A serine in an Asp-Ser-Leu motif marked the binding site on this target, a bacterial carrier domain-containing protein. In carrier domains, such a serine typically bears the phosphopantetheine arm.

Target sequence: MSGSQNEKLKYELKKLIIETCRKTVTPESVSDDEPILGSDSVLGLDSLDVLELSVVFKSRYGVRIADSKEALRVMKSINTLADIIQPE

The starting design was a 73-residue helical minibinder: SMTPREVRDDLISRILAQIAKNRGDKEKLKAVLSGLADERAAALEVIRRMGAEEAEDLGFALEQVNKYLKANQ

The predicted pose of the binder on its target:
């Protein structure tokens, strides 16, 4: 089962992002397919949020982000992030 | 002496501690991160001679700090 099919994992990722970045939105308001980063996201993340998330994703899931291209790839959407964490 | 991994982890953890402490006061946070960013740039040059992966991780952290510092100018 890929991560994007794992509803429990995806919900936990939404909670983790919201809690790490101290946002007030609910996990239910975060779409599975929309960008996590950028002005189009309900999350409204800044570059310090991206840094904090990079550390947490490495610590919790072993996911490494070492440049802005990787950050955009890994955080393209909740579905993408989940599939990186649990590819099958 | 510290390994490249330990230097990276120490430097990034100090940045994260300042973010956690000062997030609610943007001007104070910018002041403290500006000083840390300068100190960390010097450390990054040393780390680049010792380990590519650790240098990339610290470089990304400093890049995010610098983006934050420039966002309101």
């Amino acid at each position: 089962m890929s991560g994007s099919q794992n509803e429990k994992l995806k919900y936990e990722l939404k909670k983790l992002i919201i809690e790490t970045c101290r946002k007030t939105v609910t996990p239910e308001s975060v779409s599975d397919d929309e960008p996590i980063l950028g002005s189009d996201s309900v999350l409204g993340l800044d570059s310090l949020d991206v840094l904090e998330l990079s550390v947490v994703f490495k610590s919790r899931y072993g996911v490494r982000i070492a440049d802005s291209k990787e950050a955009l790839r890994v955080m393209k959407s909740i579905n993408t992030l989940a599939d990186i964490i649990q590819p099958e | 002496s510290m390994t490249p991994r330990e230097v990276r982890d120490d430097l990034i953890s100090r940045i994260l501690a300042q973010i956690a402490k000062n997030r609610g006061d943007k001007e104070k946070l910018k002041a403290v991160l500006s000083g840390l960013a300068d100190e960390r740039a010097a450390a990054l040059e040393v780390i680049r001679r010792m380990g590519a992966e650790e240098a990339e991780d610290l470089g990304f952290a400093l890049e995010q700090v610098n983006k934050y510092l420039k966002a309101n100018q």

All structures and binding effects described here were computed, and none was tested by experiment.

On the target, that serine, S47, lay in a helix with the hydrophobic L48, V50, L51 and V55 and the charged D49, E52 and K58. A loop running from R64 to D67 followed. The binder met this surface mainly with its first and third helices. Each new design was made from the best so far, called the reference, and compared with it.

There was reason to expect that L16A/L29F would weaken binding. In the binder's first helix, L16 had rested against the target's E52 and V55, whereas alanine only grazed E52. In the second helix, F29 made firmer contact with the target's L48 than leucine had. The extra packing apparently did not repay what was lost, which included the hydrogen bond from binder E63 to target S68.

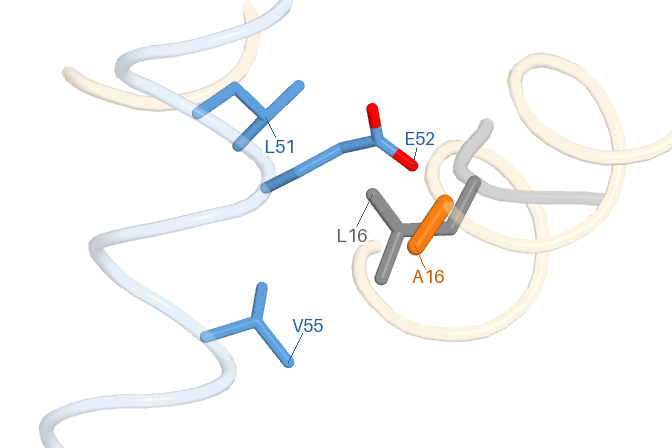
L16A beside target L51, E52 and V55, with the old side chain in gray, the new one in orange and target residues in blue. Throughout, dashed lines are the polar contacts of just the one model drawn; the text goes by what most predictions agree on, which may be fewer bonds.

As I read the prediction, A61N was a large loss for binding. A61, in the third helix, had sat against the target's L51, and with asparagine no reliable binding arrangement emerged. A larger, polar amide was probably ill suited to a close fit against leucine.

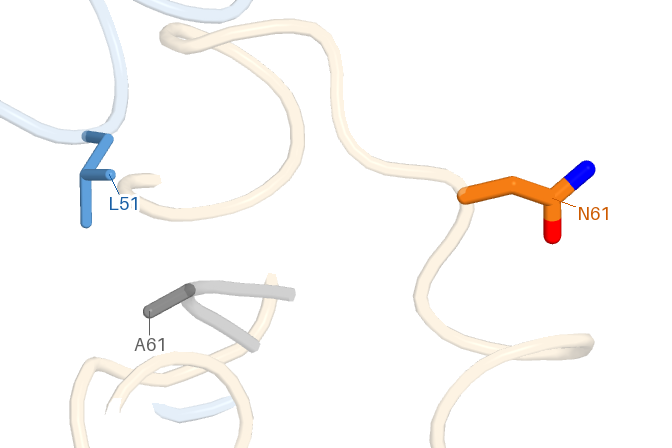
A61N laid onto the reference pose, beside target L51.

For D57E/F60K, the predicted binding was far weaker than the reference's. D57 had formed salt bridges with the target's K58 and R64, while F60 had nestled among target V50, I65, A66, D67 and A71. The edited binder could not be placed with confidence. Putting a charge where an aromatic ring had packed was the likelier cause, although the longer acid at 57 may have contributed.

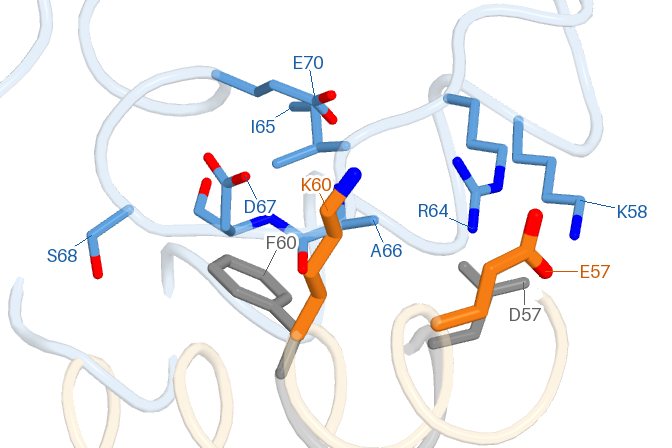
D57E/F60K laid onto the reference pose, near target K58, R64 and I65 to S68.

The models gave reason to expect much weaker binding from L33Q. L33, in the second helix, had lain against the target's L48, and glutamine kept no lasting contact. Binder L16 traded target V55 for L48, and binder R23 lost its salt bridges to D46 and D49. The leucine thus seemed to support neighboring contacts as well as its own.

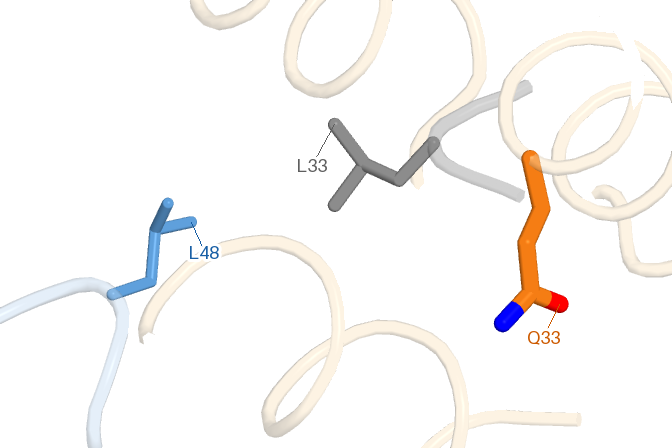
L33Q beside target L48.

I took I15T/E53M to be a severe loss in predicted binding. I15 had only brushed the target's L51, but E53 had engaged target R64 through packing, a salt bridge and a backbone hydrogen bond. No dependable complex was obtained. Methionine could not pair with that charge, and threonine may have loosened the binder's first helix, but the two effects could not be separated.

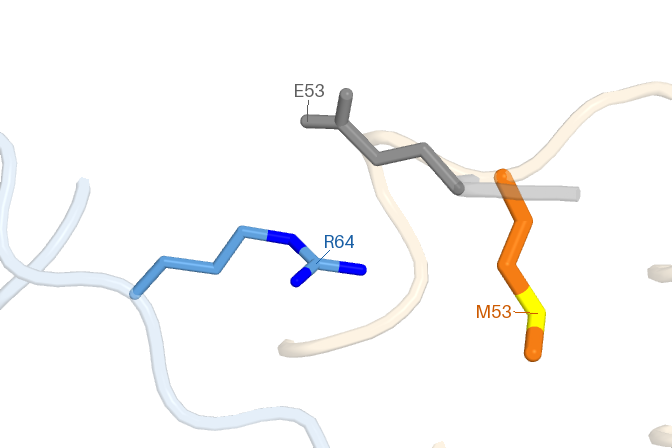
E53M laid onto the reference pose, beside target R64.

With E63V/Q64H, computed binding fell far below the reference. Valine could not replace the hydrogen bond from E63 to the target's S68. H64 lay against target S47 and V50 but lacked the glutamine's contact with L51 and its backbone hydrogen bond to S47. Binder K67 and Y68 also lost contacts with S47, suggesting a poorer fit along this end of the third helix.

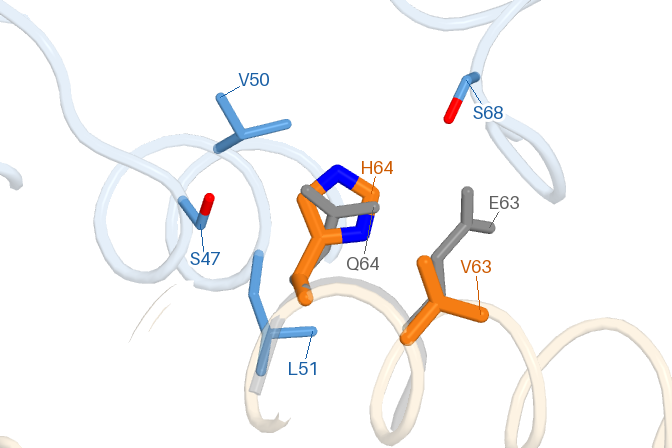
E63V/Q64H near target S47, V50, L51 and S68.

I12E/F60K could be expected to weaken binding greatly. Binder I12 had lightly touched the target's V55, so both edits put charges in place of hydrophobic side chains facing the target. As with the earlier K60 design, the complex was left undefined. That pointed toward the lysine without clearing the glutamate.

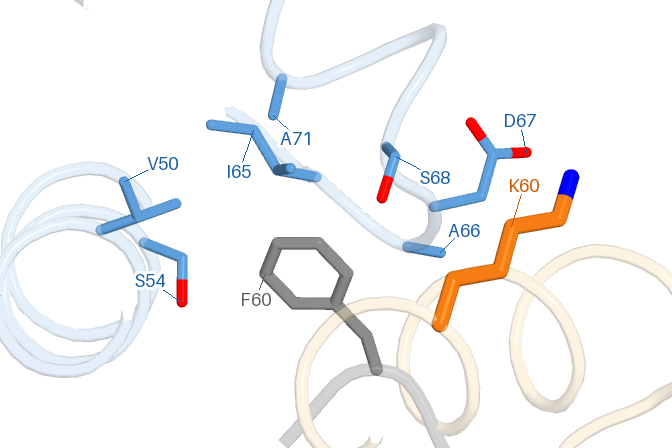
F60K laid onto the reference pose, among target V50, S54, I65 to S68 and A71.

By my reading of the models, L33R was a heavy loss. Like glutamine, arginine failed to hold the target's L48, and the same changes followed at binder L16 and R23. Two different polar residues giving one result suggested that this position needed a hydrophobic partner for L48.

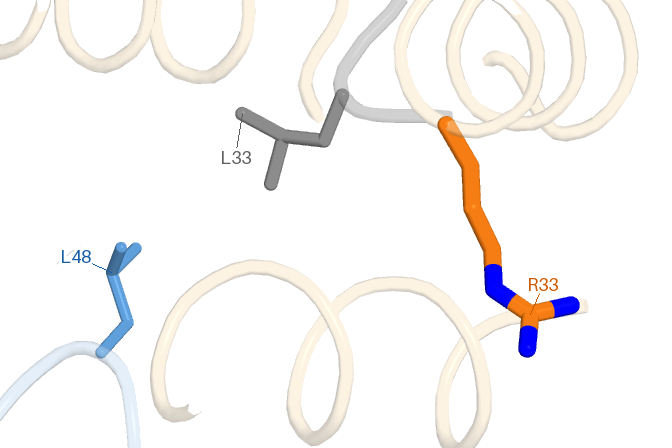
L33R beside target L48.

For R8M, the prediction was much stronger binding, and this design became the reference. R8, in the first helix, had held a positive charge near the target's K58. Neutral methionine only skimmed that lysine, and binder Y68 gained contact with target D46. Relief of repulsion may have helped, though these modest changes did not fully explain so large a gain.

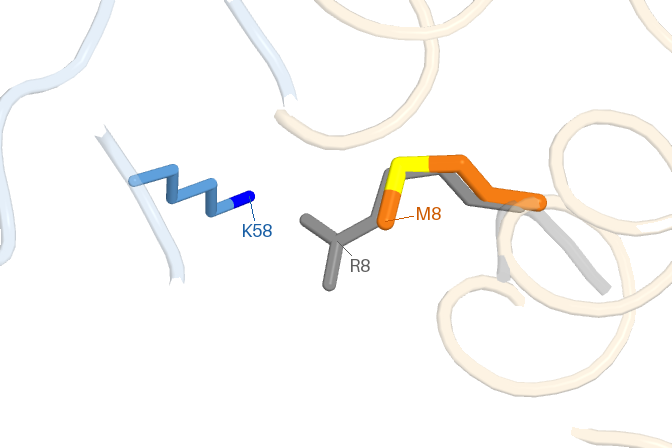
R8M beside target K58.

There were grounds to expect that E63P/Q64F would weaken binding sharply. The old residues had hydrogen-bonded to the target's S68 and S47, and Q64 had also covered L51. Their replacements yielded no trustworthy pose. Proline lacks the amide hydrogen that a helix needs, and a rigid ring at 64 may have fitted badly, so either could have been responsible.

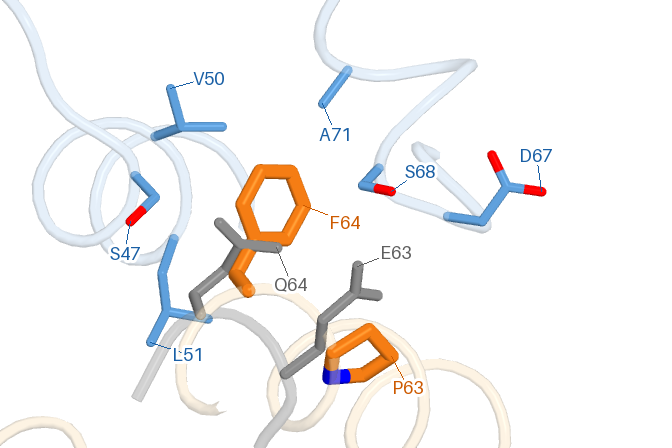
E63P/Q64F laid onto the reference pose, near target S47, V50, L51 and S68.

To my eye, I12A/A20L was a major loss in modeled binding. Binder I12 and A20 had made only glancing contacts, with target V55 and R22 respectively, and neither replacement kept a steady one. Binder F60 gained contact with L51. The contacts offered little explanation for a loss of this size.

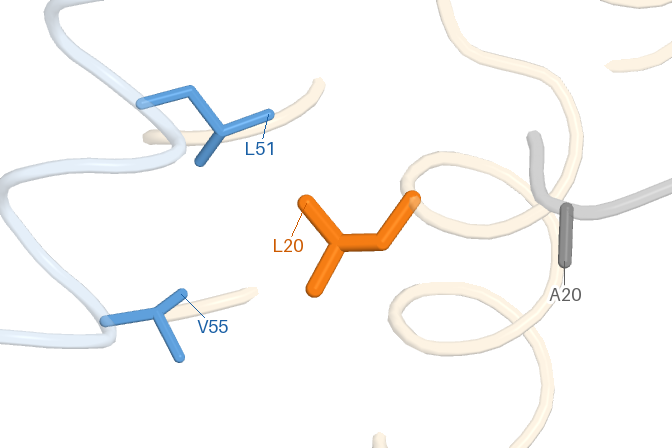
A20L with the old binder laid onto the new pose, shown with target L51 and V55.

F60S left predicted binding far short of the reference. The phenylalanine had reached from the target's V50 and S54 across I65, A66 and D67 to A71, and with serine the binder found no convincing position. This lone edit suggested that the large ring anchored the interface.

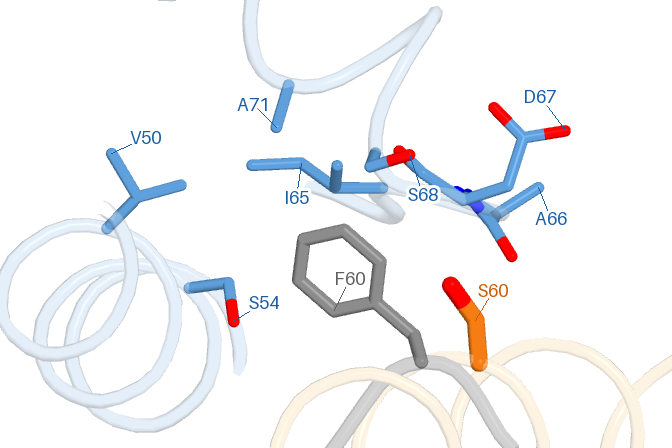
F60S near target V50, S54, I65 to S68 and A71.

The models led one to expect much weaker binding from A20L/E63S. This time L20 lay against the target's L48 and E52, but binder L33 lost L48, L16 lost V55 and F60 lost A71. S63, presumably too short, made no bond to target S68. The new leucine may have displaced useful packing, although its share of the loss was unknown.

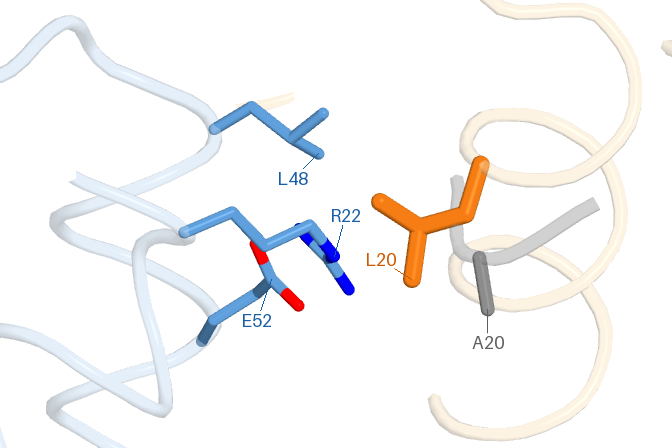
A20L beside target R22, L48 and E52.

As I saw it, M8K/E56Q made little difference to predicted binding, and the reference stood. K8 returned a positive charge to the vicinity of the target's K58. Q56 replaced a salt bridge to target R64 with a hydrogen bond and added packing against A66. Either the edits offset each other, or charge alone had not been the drawback of arginine at position 8.

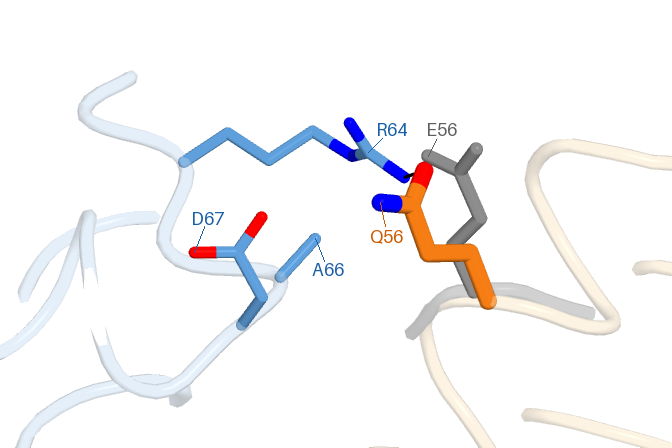
E56Q near target R64, A66 and D67.

For R40L/Q64M, computed binding improved on the reference, and both edits were carried forward. M64 kept the backbone hydrogen bond to the target's S47 and the packing on S47 and L51, while also reaching V50. A flexible, nonpolar chain plausibly suited this patch better than an amide or the rings tried earlier. Position 40, in the second helix, had no steady target contact before or after, but an indirect benefit could not be excluded.

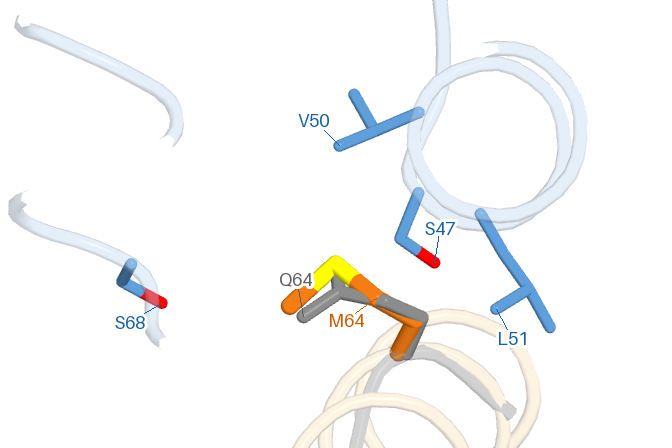
Q64M among target S47, V50, L51 and S68.

There was reason to expect weaker binding from F60H, and the edit was not kept. Histidine left the phenylalanine's seat near target V50 and A71, lay against S54, K58 and R64, and hydrogen-bonded to the backbone of I65. The binder shifted, gaining contacts along its first helix but losing those from its L16 to V55, L33 to L48 and E56 to R64. The smaller, polar ring seemed only a partial substitute.

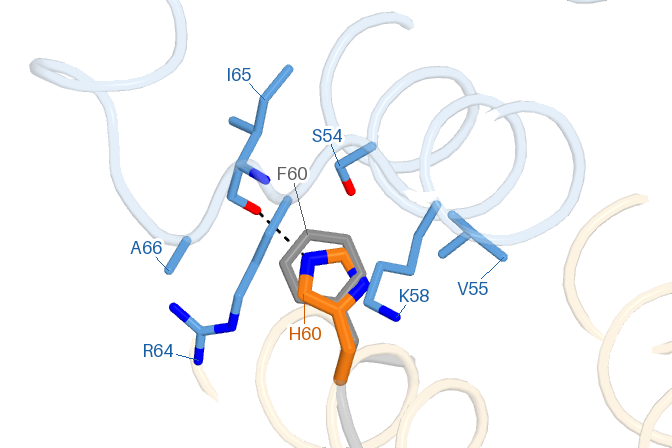
F60H with the old binder laid onto the new pose, near target S54, V55, K58 and R64 to A66.

The best design overall carried R8M/R40L/Q64M, had a confidently modeled interface and was predicted to bind far better than the start: SMTPREVMDDLISRILAQIAKNRGDKEKLKAVLSGLADELAAALEVIRRMGAEEAEDLGFALEMVNKYLKANQ

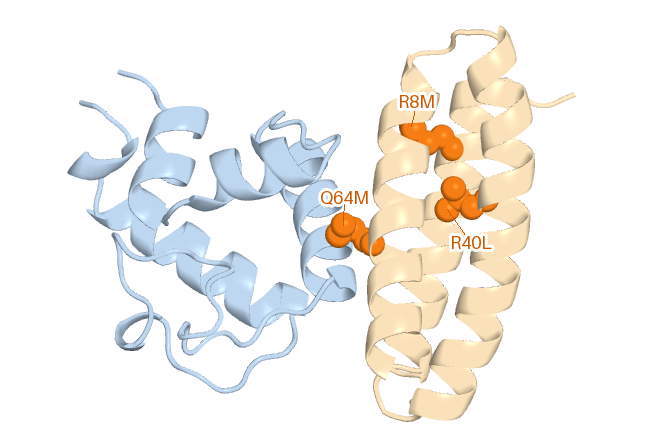
The final complex, with the target in pale blue, the binder in pale orange and the side chains that differ from the start as orange spheres.

For this target, the predictions favored a hydrophobic center with a polar rim. The clearest preferences in the binder were for phenylalanine at 60, between the target's helix and loop, a small nonpolar residue at 61 against L51, and leucine at 33 against L48. Polar replacements at all three were disfavored. Methionine was favored over arginine at 8, near K58, and probably suited 64, over S47, V50 and L51.

Less directly, the predictions supported keeping binder L16 against V55, E63 for S68, D57 for K58 and R64, and R23 for D46 and D49, while position 56 appeared to tolerate glutamine. Designs with a ring at 64, leucine at 20, proline at 63 or a smaller or polar residue at 12 or 15 all fared poorly, though each of those edits came paired with another.